Target, an arachnid protein-tyrosine-phosphatase (possibly a single domain): MGSKRCKSRPKNRYKDIVPYDKSRVILPKCDGIPGSDYINASYVKGASGALAYIAAQGPLPNTVIDFWRMIWVCDVQVVVMACNEKESGKNKCENYWPCKGEIKHYGNISVELIETSQICPDFLVRTLLVKCDSEMRDVYQFHYTSWPDHGIPDTVQPILELVRLMRDCQASETVPIVVHCSAGCGRTGTICAVDFVWACLRQGKLSEDFSLFPNCFRT

Starting nanobody: QVQLQESGGGLVQAGGSLRLSCAASGNIIMVRIKGWYRQAPGKEREFVASISSSGDIKYADSVKGRFTISRDNAKNTVYLQMNSLKPEDTAVYYCAVGKRVPGRLDEYDFYWGQGTQVTVSS

Predicted structure:
């Protein structure tokens, strides 16, 4: 029953914004830890029909480890953060990456900040070296920092550039890109929609069948 | 695709100095190693210097103490300061960047510039 799962989950940033069981990301259970398979994150289909995105809430202090477990288990290479830690004096997302020169441990996953690249005034990219067991991976965090408190950005060019660069890092839709803001809805949905339309244009679907354009927006 | 544009080559007398620049553009996000290689006529391309994203620097033995690699991350540019130049340093100098091969910890794909000529006269 849905309320039983919701009632046992202080892992939701907003009580009324929870993932559907059908599409939620399910983490491997940790022995003896109730609710260890839960994270407020949902798979979203891309233009190819693959599960191209994970739409997630911004991590809470008690879910940062789960957030990194998700990144690792799902082979995520690209994370898009469309919010800041605080906005208008309110906490929107827990800090989940280390400072330069620091290695932070999130359970058995360690993360090191290798480089921060300010691409334009609106977003930057952090190169993170992530280690778990005997394996290392690079994860690229695209952080859009200038999204207005209400509405959408006045210009779309920085969002388009962010999406282009993230797809230069990862063209394939067979590995999901994590996209989050605070709740994982509005700004997250905008980023996914832009990438979805871009993917349709790159595949020629809009030029071949105009009716596909409305279908891209229904997922 | 990473695009590399070298500059700063030229003709210089032995004992002189040159500073090479390499501006990187395009798909630069995944670049982990930046460096310089050189190739004299009839010889194989050889390593000169490199700098990693984490700041680790390496030099070929033949240039240690004379050449200095540095970077400007804001301009996505890498530099090679070449001092105390010798006729043996005459070569085409190539900027190179390495992107990590996905799923391989120790492997990089390298992308090359077109090269800039450095000629050191005696």
């Amino acid at each position: 029953m849905g309320s039983k799962r919701c009632k046992s989950r202080p892992k939701n940033r907003y009580k009324d914004i929870v993932p559907y069981d059908k599409s939620r990301v399910i983490l491997p259970k940790c022995d003896g830890i109730p609710g260890s398979d839960y994270i407020n994150a949902s798979y979203v289909k891309g233009a190819s029909g693959a599960l191209a995105y994970i739409a997630a809430q911004g991590p809470l202090p008690n879910t940062v480890i789960d957030f990194w477990r998700m990144i690792w288990v799902c082979d995520v290479q690209v994370v898009v953060m469309a919010c800041n830690e605080k906005e208008s004096g309110k906490n929107k997302c827990e800090n989940y990456w280390p400072c330069k020169g620091e290695i932070k441990h999130y359970g058995n996953i360690s993360v090191e900040l290798i480089e921060t690249s300010q691409i334009c005034p609106d977003f930057l990219v952090r190169t993170l070296l992530v280690k778990c067991d005997s394996e290392m991976r690079d994860v690229y965090q695209f952080h859009y920092t200038s999204w207005p408190d209400h509405g959408i950005p006045d210009t779309v060019q920085p969002i388009l550039e962010l999406v282009r660069l993230m797809r230069d890092c990862q063209a394939s839709e067979t590995v999901p890109i994590v996209v989050h803001c605070s709740a994982g809805c509005g700004r997250t949905g905008t980023i996914c929609a832009v990438d979805f339309v871009w993917a349709c244009l790159r595949q020629g679907k809009l030029s071949e069948d105009f009716s596909l354009f409305p279908n891209c927006f229904r997922t | 695709q990473v695009q590399l544009q070298e500059s700063g080559g030229g003709l210089v007398q032995a004992g002189g100095s040159l500073r090479l620049s390499c501006a990187a553009s395009g798909n630069i996000i995944m670049v982990r190693i930046k460096g310089w290689y050189r190739q004299a006529p009839g010889k194989e391309r050889e390593f000169v210097a490199s700098i990693s994203s984490s700041g680790d620097i390496k030099y070929a033995d033949s240039v240690k103490g004379r050449f200095t690699i540095s970077r400007d991350n804001a301009k996505n540019t890498v530099y090679l300061q070449m001092n105390s130049l010798k006729p043996e340093d005459t070569a085409v100098y190539y900027c190179a960047v390495g992107k990590r091969v996905p799923g391989r910890l120790d492997e990089y794909d390298f992308y090359w510039g077109q090269g800039t000529q450095v000629t050191v006269s005696s």

All structures and binding outcomes here were computed, not measured.

## Round 1: position 53

Change to the binder: alanine in place of Ser53, in CDR2. Predicted verdict: destabilizing for binding. The serine had only grazed target Ile114 and Glu115, which did little to explain why the mutant could not be placed reliably. The starting design remained the reference.

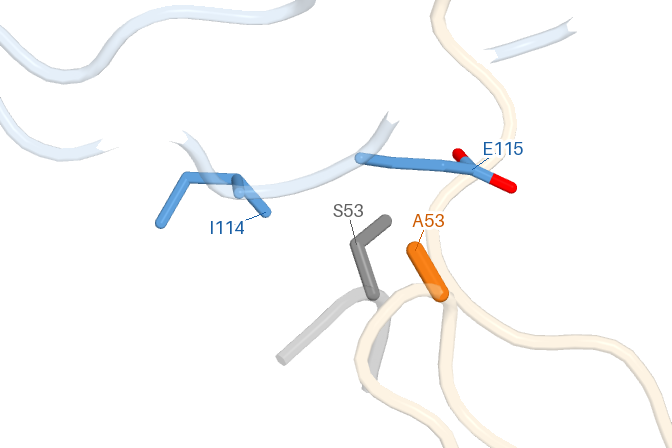
Alanine in place of Ser53 near target Ile114 and Glu115, with the old side chain gray, the new one orange and target residues blue. These views use one predicted model apiece and draw its polar contacts as dashes; the discussion ignores those that don't recur across predictions.

## Round 2: position 26

Honestly, the mutant with arginine in place of Gly26 looked like a step backward in the prediction. This CDR1 glycine had made no lasting target contact and the mutant's position was uncertain, so the contacts offered no explanation.

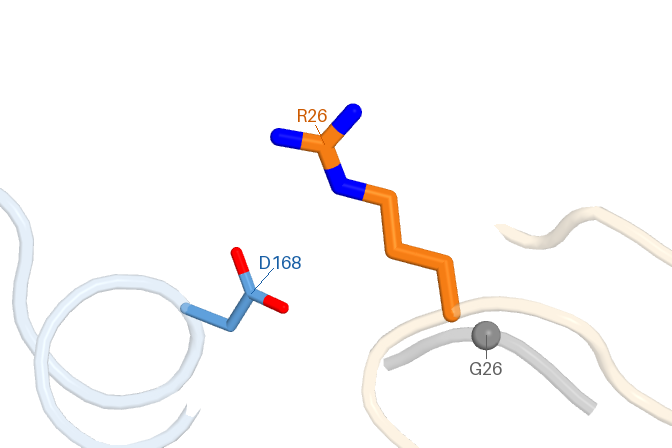
Arginine in place of Gly26, with target Asp168.

## Round 3: positions 27, 29, 100

Arginine in place of Asn27, phenylalanine in place of Ile29 and serine in place of Arg100 were together expected to weaken binding. In CDR1, Asn27 had hydrogen-bonded to the backbone of target Asp168, and Ile29 had nestled against target Val125, Tyr140, Phe142, Leu165 and Cys169. In CDR3, Arg100 had formed a salt bridge with target Asp138. No dependable complex emerged, and any of the three mutations could have been responsible.

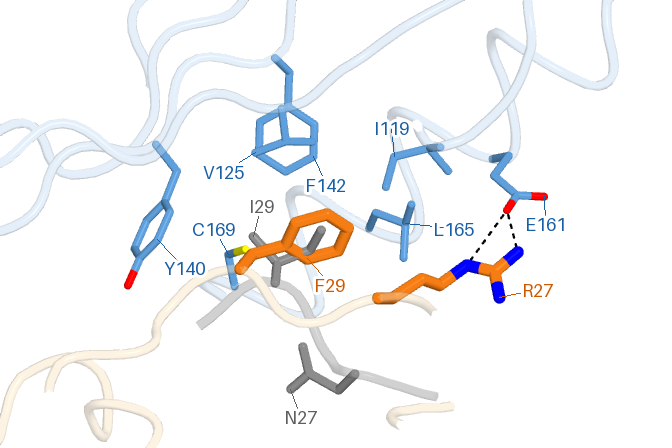
Phenylalanine in place of Ile29 and arginine in place of Asn27, with target Val125, Tyr140 and Leu165.

## Round 4: positions 52, 53, 57

With threonine in place of Ser52, glycine in place of Ser53 and threonine in place of Ile57, predicted binding was weaker than for the reference. Of these CDR2 residues, only Ser53 had even brushed the target. The mutant's placement was unclear, perhaps reflecting an altered loop shape.

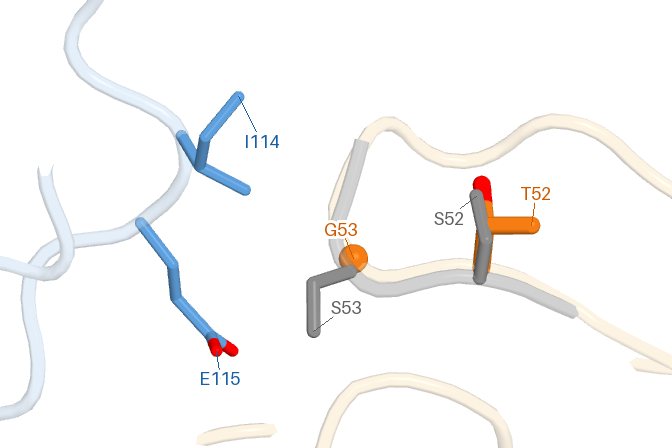
Glycine in place of Ser53 and threonine in place of Ser52, overlaid on the earlier complex near target Ile114 and Glu115.

## Round 5: positions 29, 54, 100

Tyrosine in place of Ile29, alanine in place of Ser54 and tryptophan in place of Arg100 on the binder: predicted binding down against the reference. No clear binding mode appeared. Tyrosine may have crowded the hydrophobic patch that held Ile29, and tryptophan had no charge to offer target Asp138.

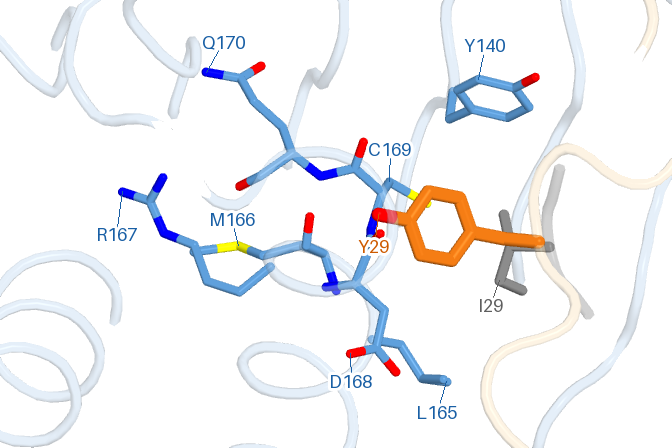
Tyrosine in place of Ile29, overlaid on the earlier complex near target Tyr140, Leu165 and Cys169.

## Round 6: position 102

The calculation placed arginine in place of Pro102 above the reference. The CDR3 proline had only skimmed target Gln77. Arginine lay against Gln77 and hydrogen-bonded to it, and engaged target Asp75 through a salt bridge and a hydrogen bond to its backbone. Its reach and positive charge probably suited this acidic loop residue. The mutant became the reference.

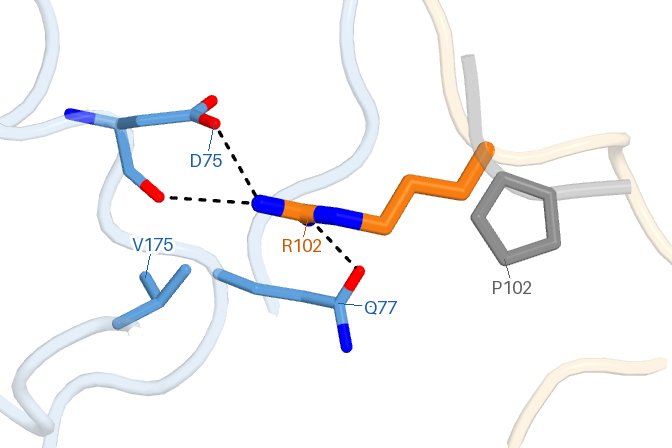
Arginine in place of Pro102, with target Asp75, Gln77 and Val175.

## Round 7: positions 53, 102, 106

Change: alanine in place of Ser53, proline in place of Arg102 and asparagine in place of Asp106. Predicted verdict: strongly destabilizing for binding. The mutant, which had no reliable placement, lacked the arginine that had paired with target Asp75. Binder Asp106 had also rested on target Met136, so the reversion may not have been the only cost.

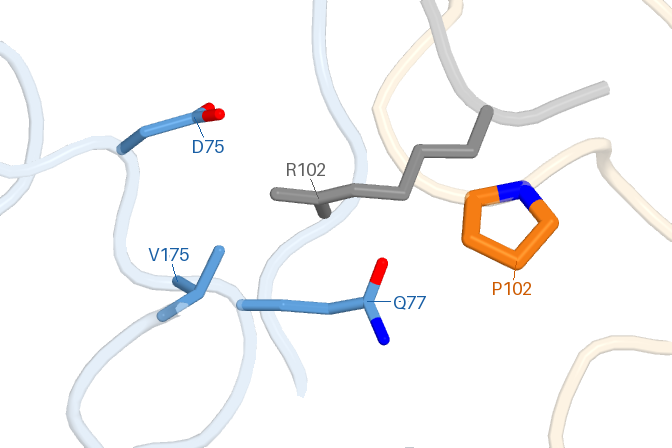
Proline in place of Arg102, overlaid on the earlier complex near target Asp75 and Gln77.

## Round 8: positions 30, 102, 103

The mutant with proline in place of Met30, threonine in place of Arg102 and arginine in place of Gly103 frankly looked like a setback as modelled. Met30 had leaned on target Tyr140 and Cys169, and threonine could not keep the salt bridge to target Asp75. The complex was too uncertain to show whether the new arginine found a partner.

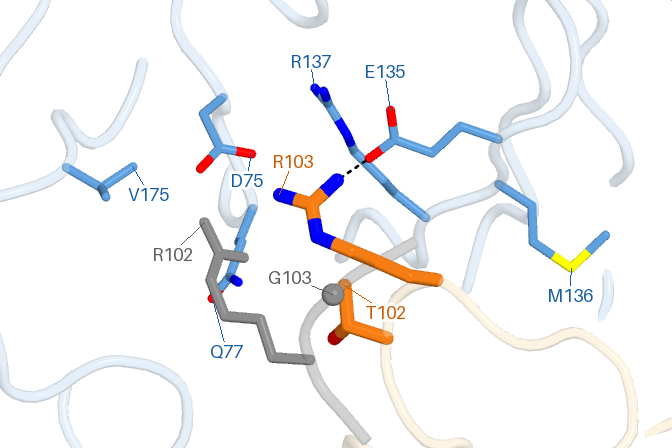
Arginine in place of Gly103 and threonine in place of Arg102, with target Asp75, Gln77 and Met136.

## Round 9: positions 54, 100, 103

Isoleucine in place of Ser54, glutamine in place of Arg100 and leucine in place of Gly103 were expected to weaken binding greatly. Ser54 and Gly103 had lightly touched target Ile114 and Met136, respectively. With no trustworthy mutant structure, added bulk there and the missing charge opposite target Asp138 were both plausible causes.

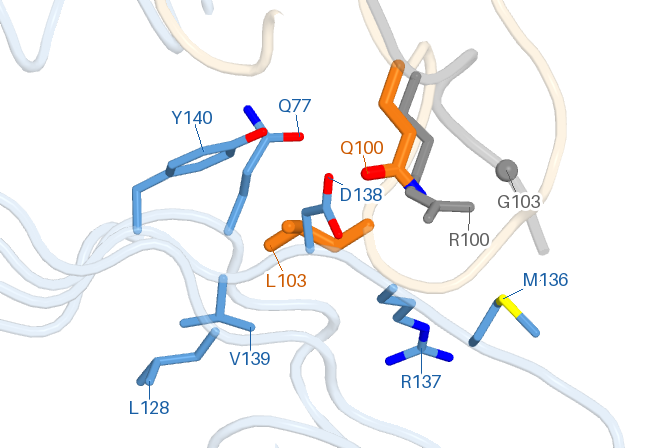
Leucine in place of Gly103 and glutamine in place of Arg100, overlaid on the earlier complex near target Met136 and Asp138.

## Round 10: positions 30, 53, 100

With tryptophan in place of Met30, glutamate in place of Ser53 and tyrosine in place of Arg100, computed binding was far weaker than for the reference. The binder's position was left in doubt. Tryptophan may have crowded target Tyr140, glutamate may have repelled target Glu115, and tyrosine could not supply the salt bridge to target Asp138.

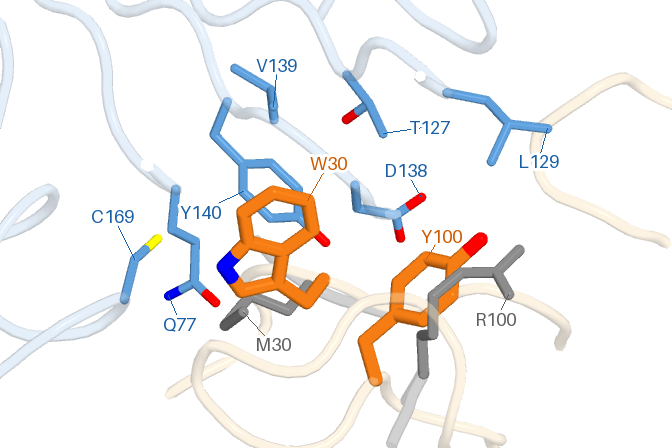
Tryptophan in place of Met30 and tyrosine in place of Arg100, overlaid on the earlier complex near target Asp138, Tyr140 and Cys169.

## Round 11: positions 27, 54, 104

Lysine in place of Asn27, phenylalanine in place of Ser54 and valine in place of Arg104 on the binder: predicted binding sharply down. Asn27 had hydrogen-bonded to target Asp168, while the other two had made only glancing contacts. Losing that bond may have mattered, but no credible complex was available to check.

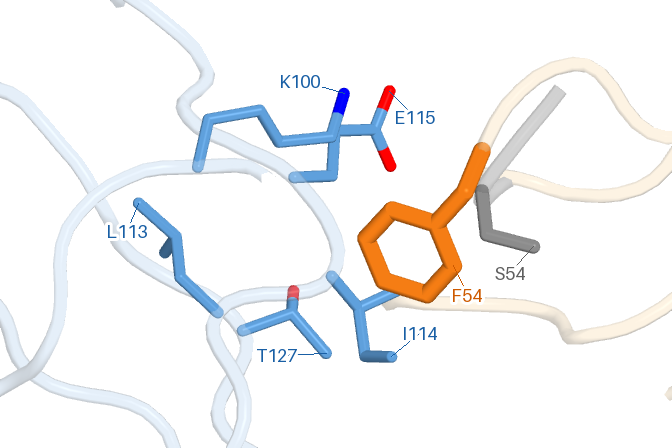
Phenylalanine in place of Ser54, overlaid on the earlier complex near target Lys100, Ile114 and Glu115.

## Round 12: positions 26, 28, 53, 105

Modelling put the combination of lysine in place of Gly26, threonine in place of Ile28, alanine in place of Ser53 and tyrosine in place of Leu105 above the reference. Lys26 and Thr28 made no lasting contact, Ala53 grazed the target as serine had, and Tyr105 newly brushed target Met136.

Elsewhere, binder Asn27 shifted its packing from target Asp168 to Leu165 and gained a hydrogen bond to Asp168. Binder Arg102 stopped resting on target Gln77 and neared the like-charged target Arg137. No single mutation clearly explained the gain, and Ala53 alone had been unfavorable earlier. All four were carried forward.

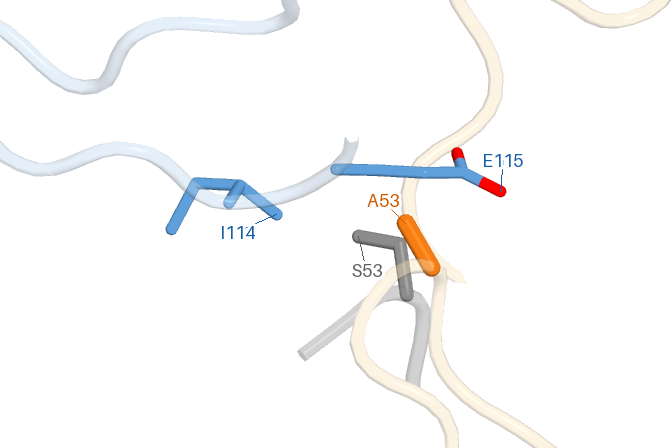
Alanine in place of Ser53, with target Ile114 and Glu115.

## Round 13: positions 28, 30, 106

Change: isoleucine in place of Thr28, serine in place of Met30 and glycine in place of Asp106. Predicted verdict: strongly destabilizing for binding. The mutant found no convincing fit. Only Met30 had made substantial contact, and a small, polar serine probably could not cover target Tyr140 and Cys169, although it was not tested alone.

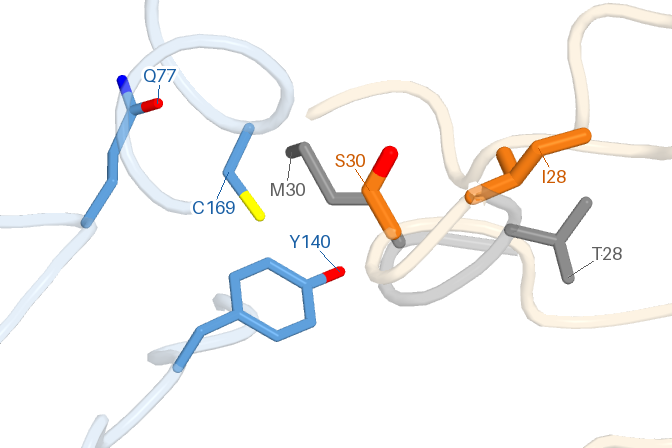
Serine in place of Met30 and isoleucine in place of Thr28, with target Tyr140 and Cys169.

## Round 14: positions 31, 58, 99

Honestly, the mutant with isoleucine in place of Val31, asparagine in place of Lys58 and phenylalanine in place of Lys99 looked like an improvement in the prediction. None of these positions, one in each CDR, held a target contact before or after. Binder Asn27 lost its packing against target Leu165, and its hydrogen bonding with target Asp168 shifted to involve the backbones. The benefit was perhaps indirect, through loop shape. All three mutations joined the reference.

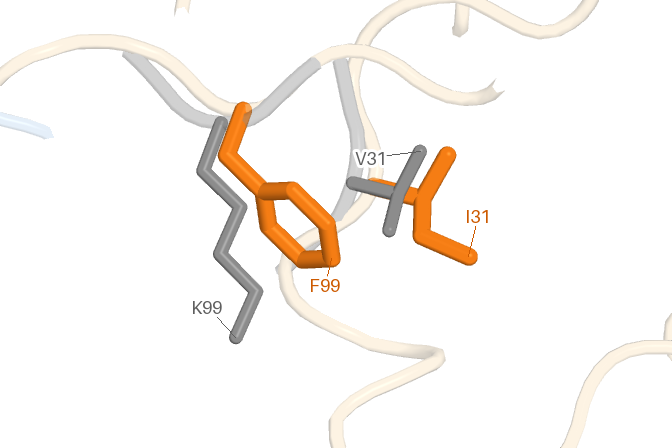
Isoleucine in place of Val31 and phenylalanine in place of Lys99, with no target residue near enough to draw.

## Round 15: position 100

Isoleucine in place of Arg100 was expected to weaken binding severely. The arginine had stretched along target Leu129, Met136 and Asp138, forming a salt bridge with the last. The mutant could not be positioned with any certainty. This lone mutation suggested that a hydrophobic side chain could not substitute for arginine's reach and charge, consistent with every earlier replacement here.

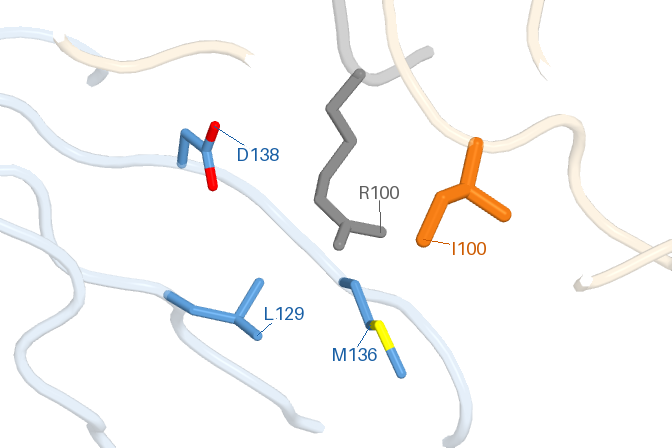
Isoleucine in place of Arg100, overlaid on the earlier complex near target Leu129, Met136 and Asp138.

## Round 16: positions 102, 105, 106

With glycine in place of Arg102, lysine in place of Tyr105 and serine in place of Asp106, predicted binding was far weaker than for the reference. Arg102 had paired with target Asp75 and lain against target Arg137. Glycine merely brushed target Met136, as the other two positions did before and after. Farther away, target Glu115 lost its packing with binder Ala53 and its salt bridge with framework Arg71, suggesting that the CDR3 mutations had shifted the whole binder.

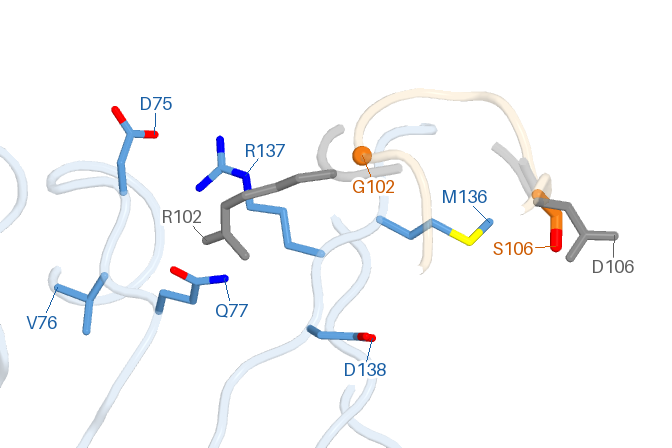
Glycine in place of Arg102 and serine in place of Asp106, with target Asp75, Met136 and Arg137.

## Round 17: positions 26, 27, 54

Tyrosine in place of Lys26, histidine in place of Asn27 and aspartate in place of Ser54 on the binder: predicted binding far below the reference. Binder positions 26 and 54 kept their faint contacts, but His27 only skimmed target Leu165 and Asp168, without asparagine's hydrogen bonds. That loss was a plausible cause, though not an isolated one.

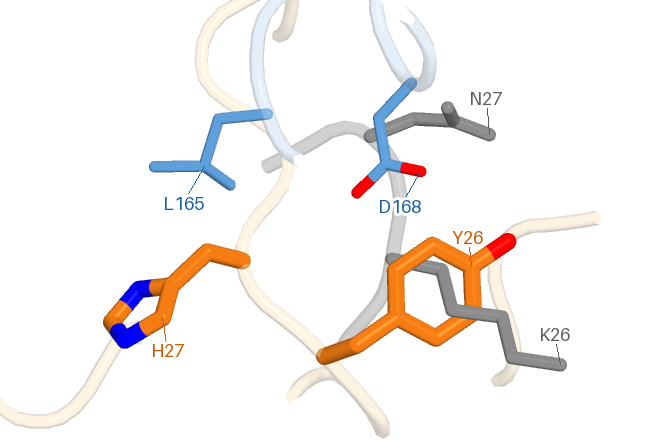
Histidine in place of Asn27 and tyrosine in place of Lys26 near target Leu165 and Asp168, with the old binder overlaid on the new complex.

## The resulting design

The best design overall came from round 14 and was predicted to bind far better than the start. It carried Lys26, Thr28, Ile31, Ala53, Asn58, Phe99, Arg102 and Tyr105.

Final sequence: QVQLQESGGGLVQAGGSLRLSCAASKNTIMIRIKGWYRQAPGKEREFVASISASGDINYADSVKGRFTISRDNAKNTVYLQMNSLKPEDTAVYYCAVGFRVRGRYDEYDFYWGQGTQVTVSS

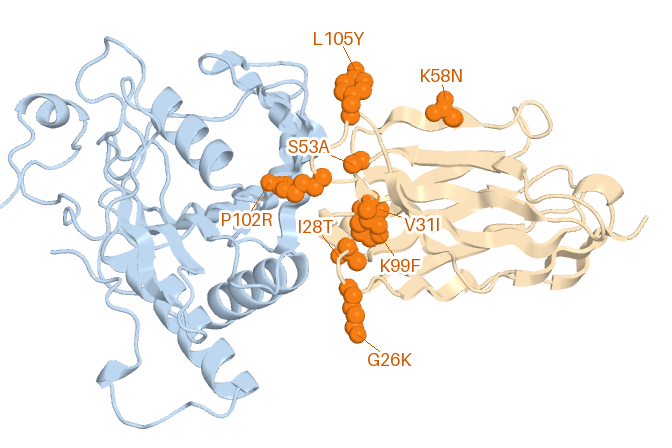
The final complex, with the target pale blue, the binder pale orange and side chains that differ from the start as orange spheres.

The predictions favored arginines facing the target's acidic residues: binder Arg32 and Arg100 at target Asp138, binder Arg102 at target Asp75, and framework Arg71 at target Glu115. Single mutations supported Arg100 and Arg102 most directly. In CDR1, they favored a compact hydrogen-bonding residue, Asn27, beside target Asp168, and nonaromatic hydrophobic side chains, Ile29 and Met30, against target Tyr140 and Cys169. Binder Gly103 added a backbone hydrogen bond with target Met136.

They disfavored removing the charge at binder position 100 or 102. On the less direct evidence of combined mutations, they also argued against replacing Asn27 or Met30, an aromatic ring at position 29, and bulk at position 103.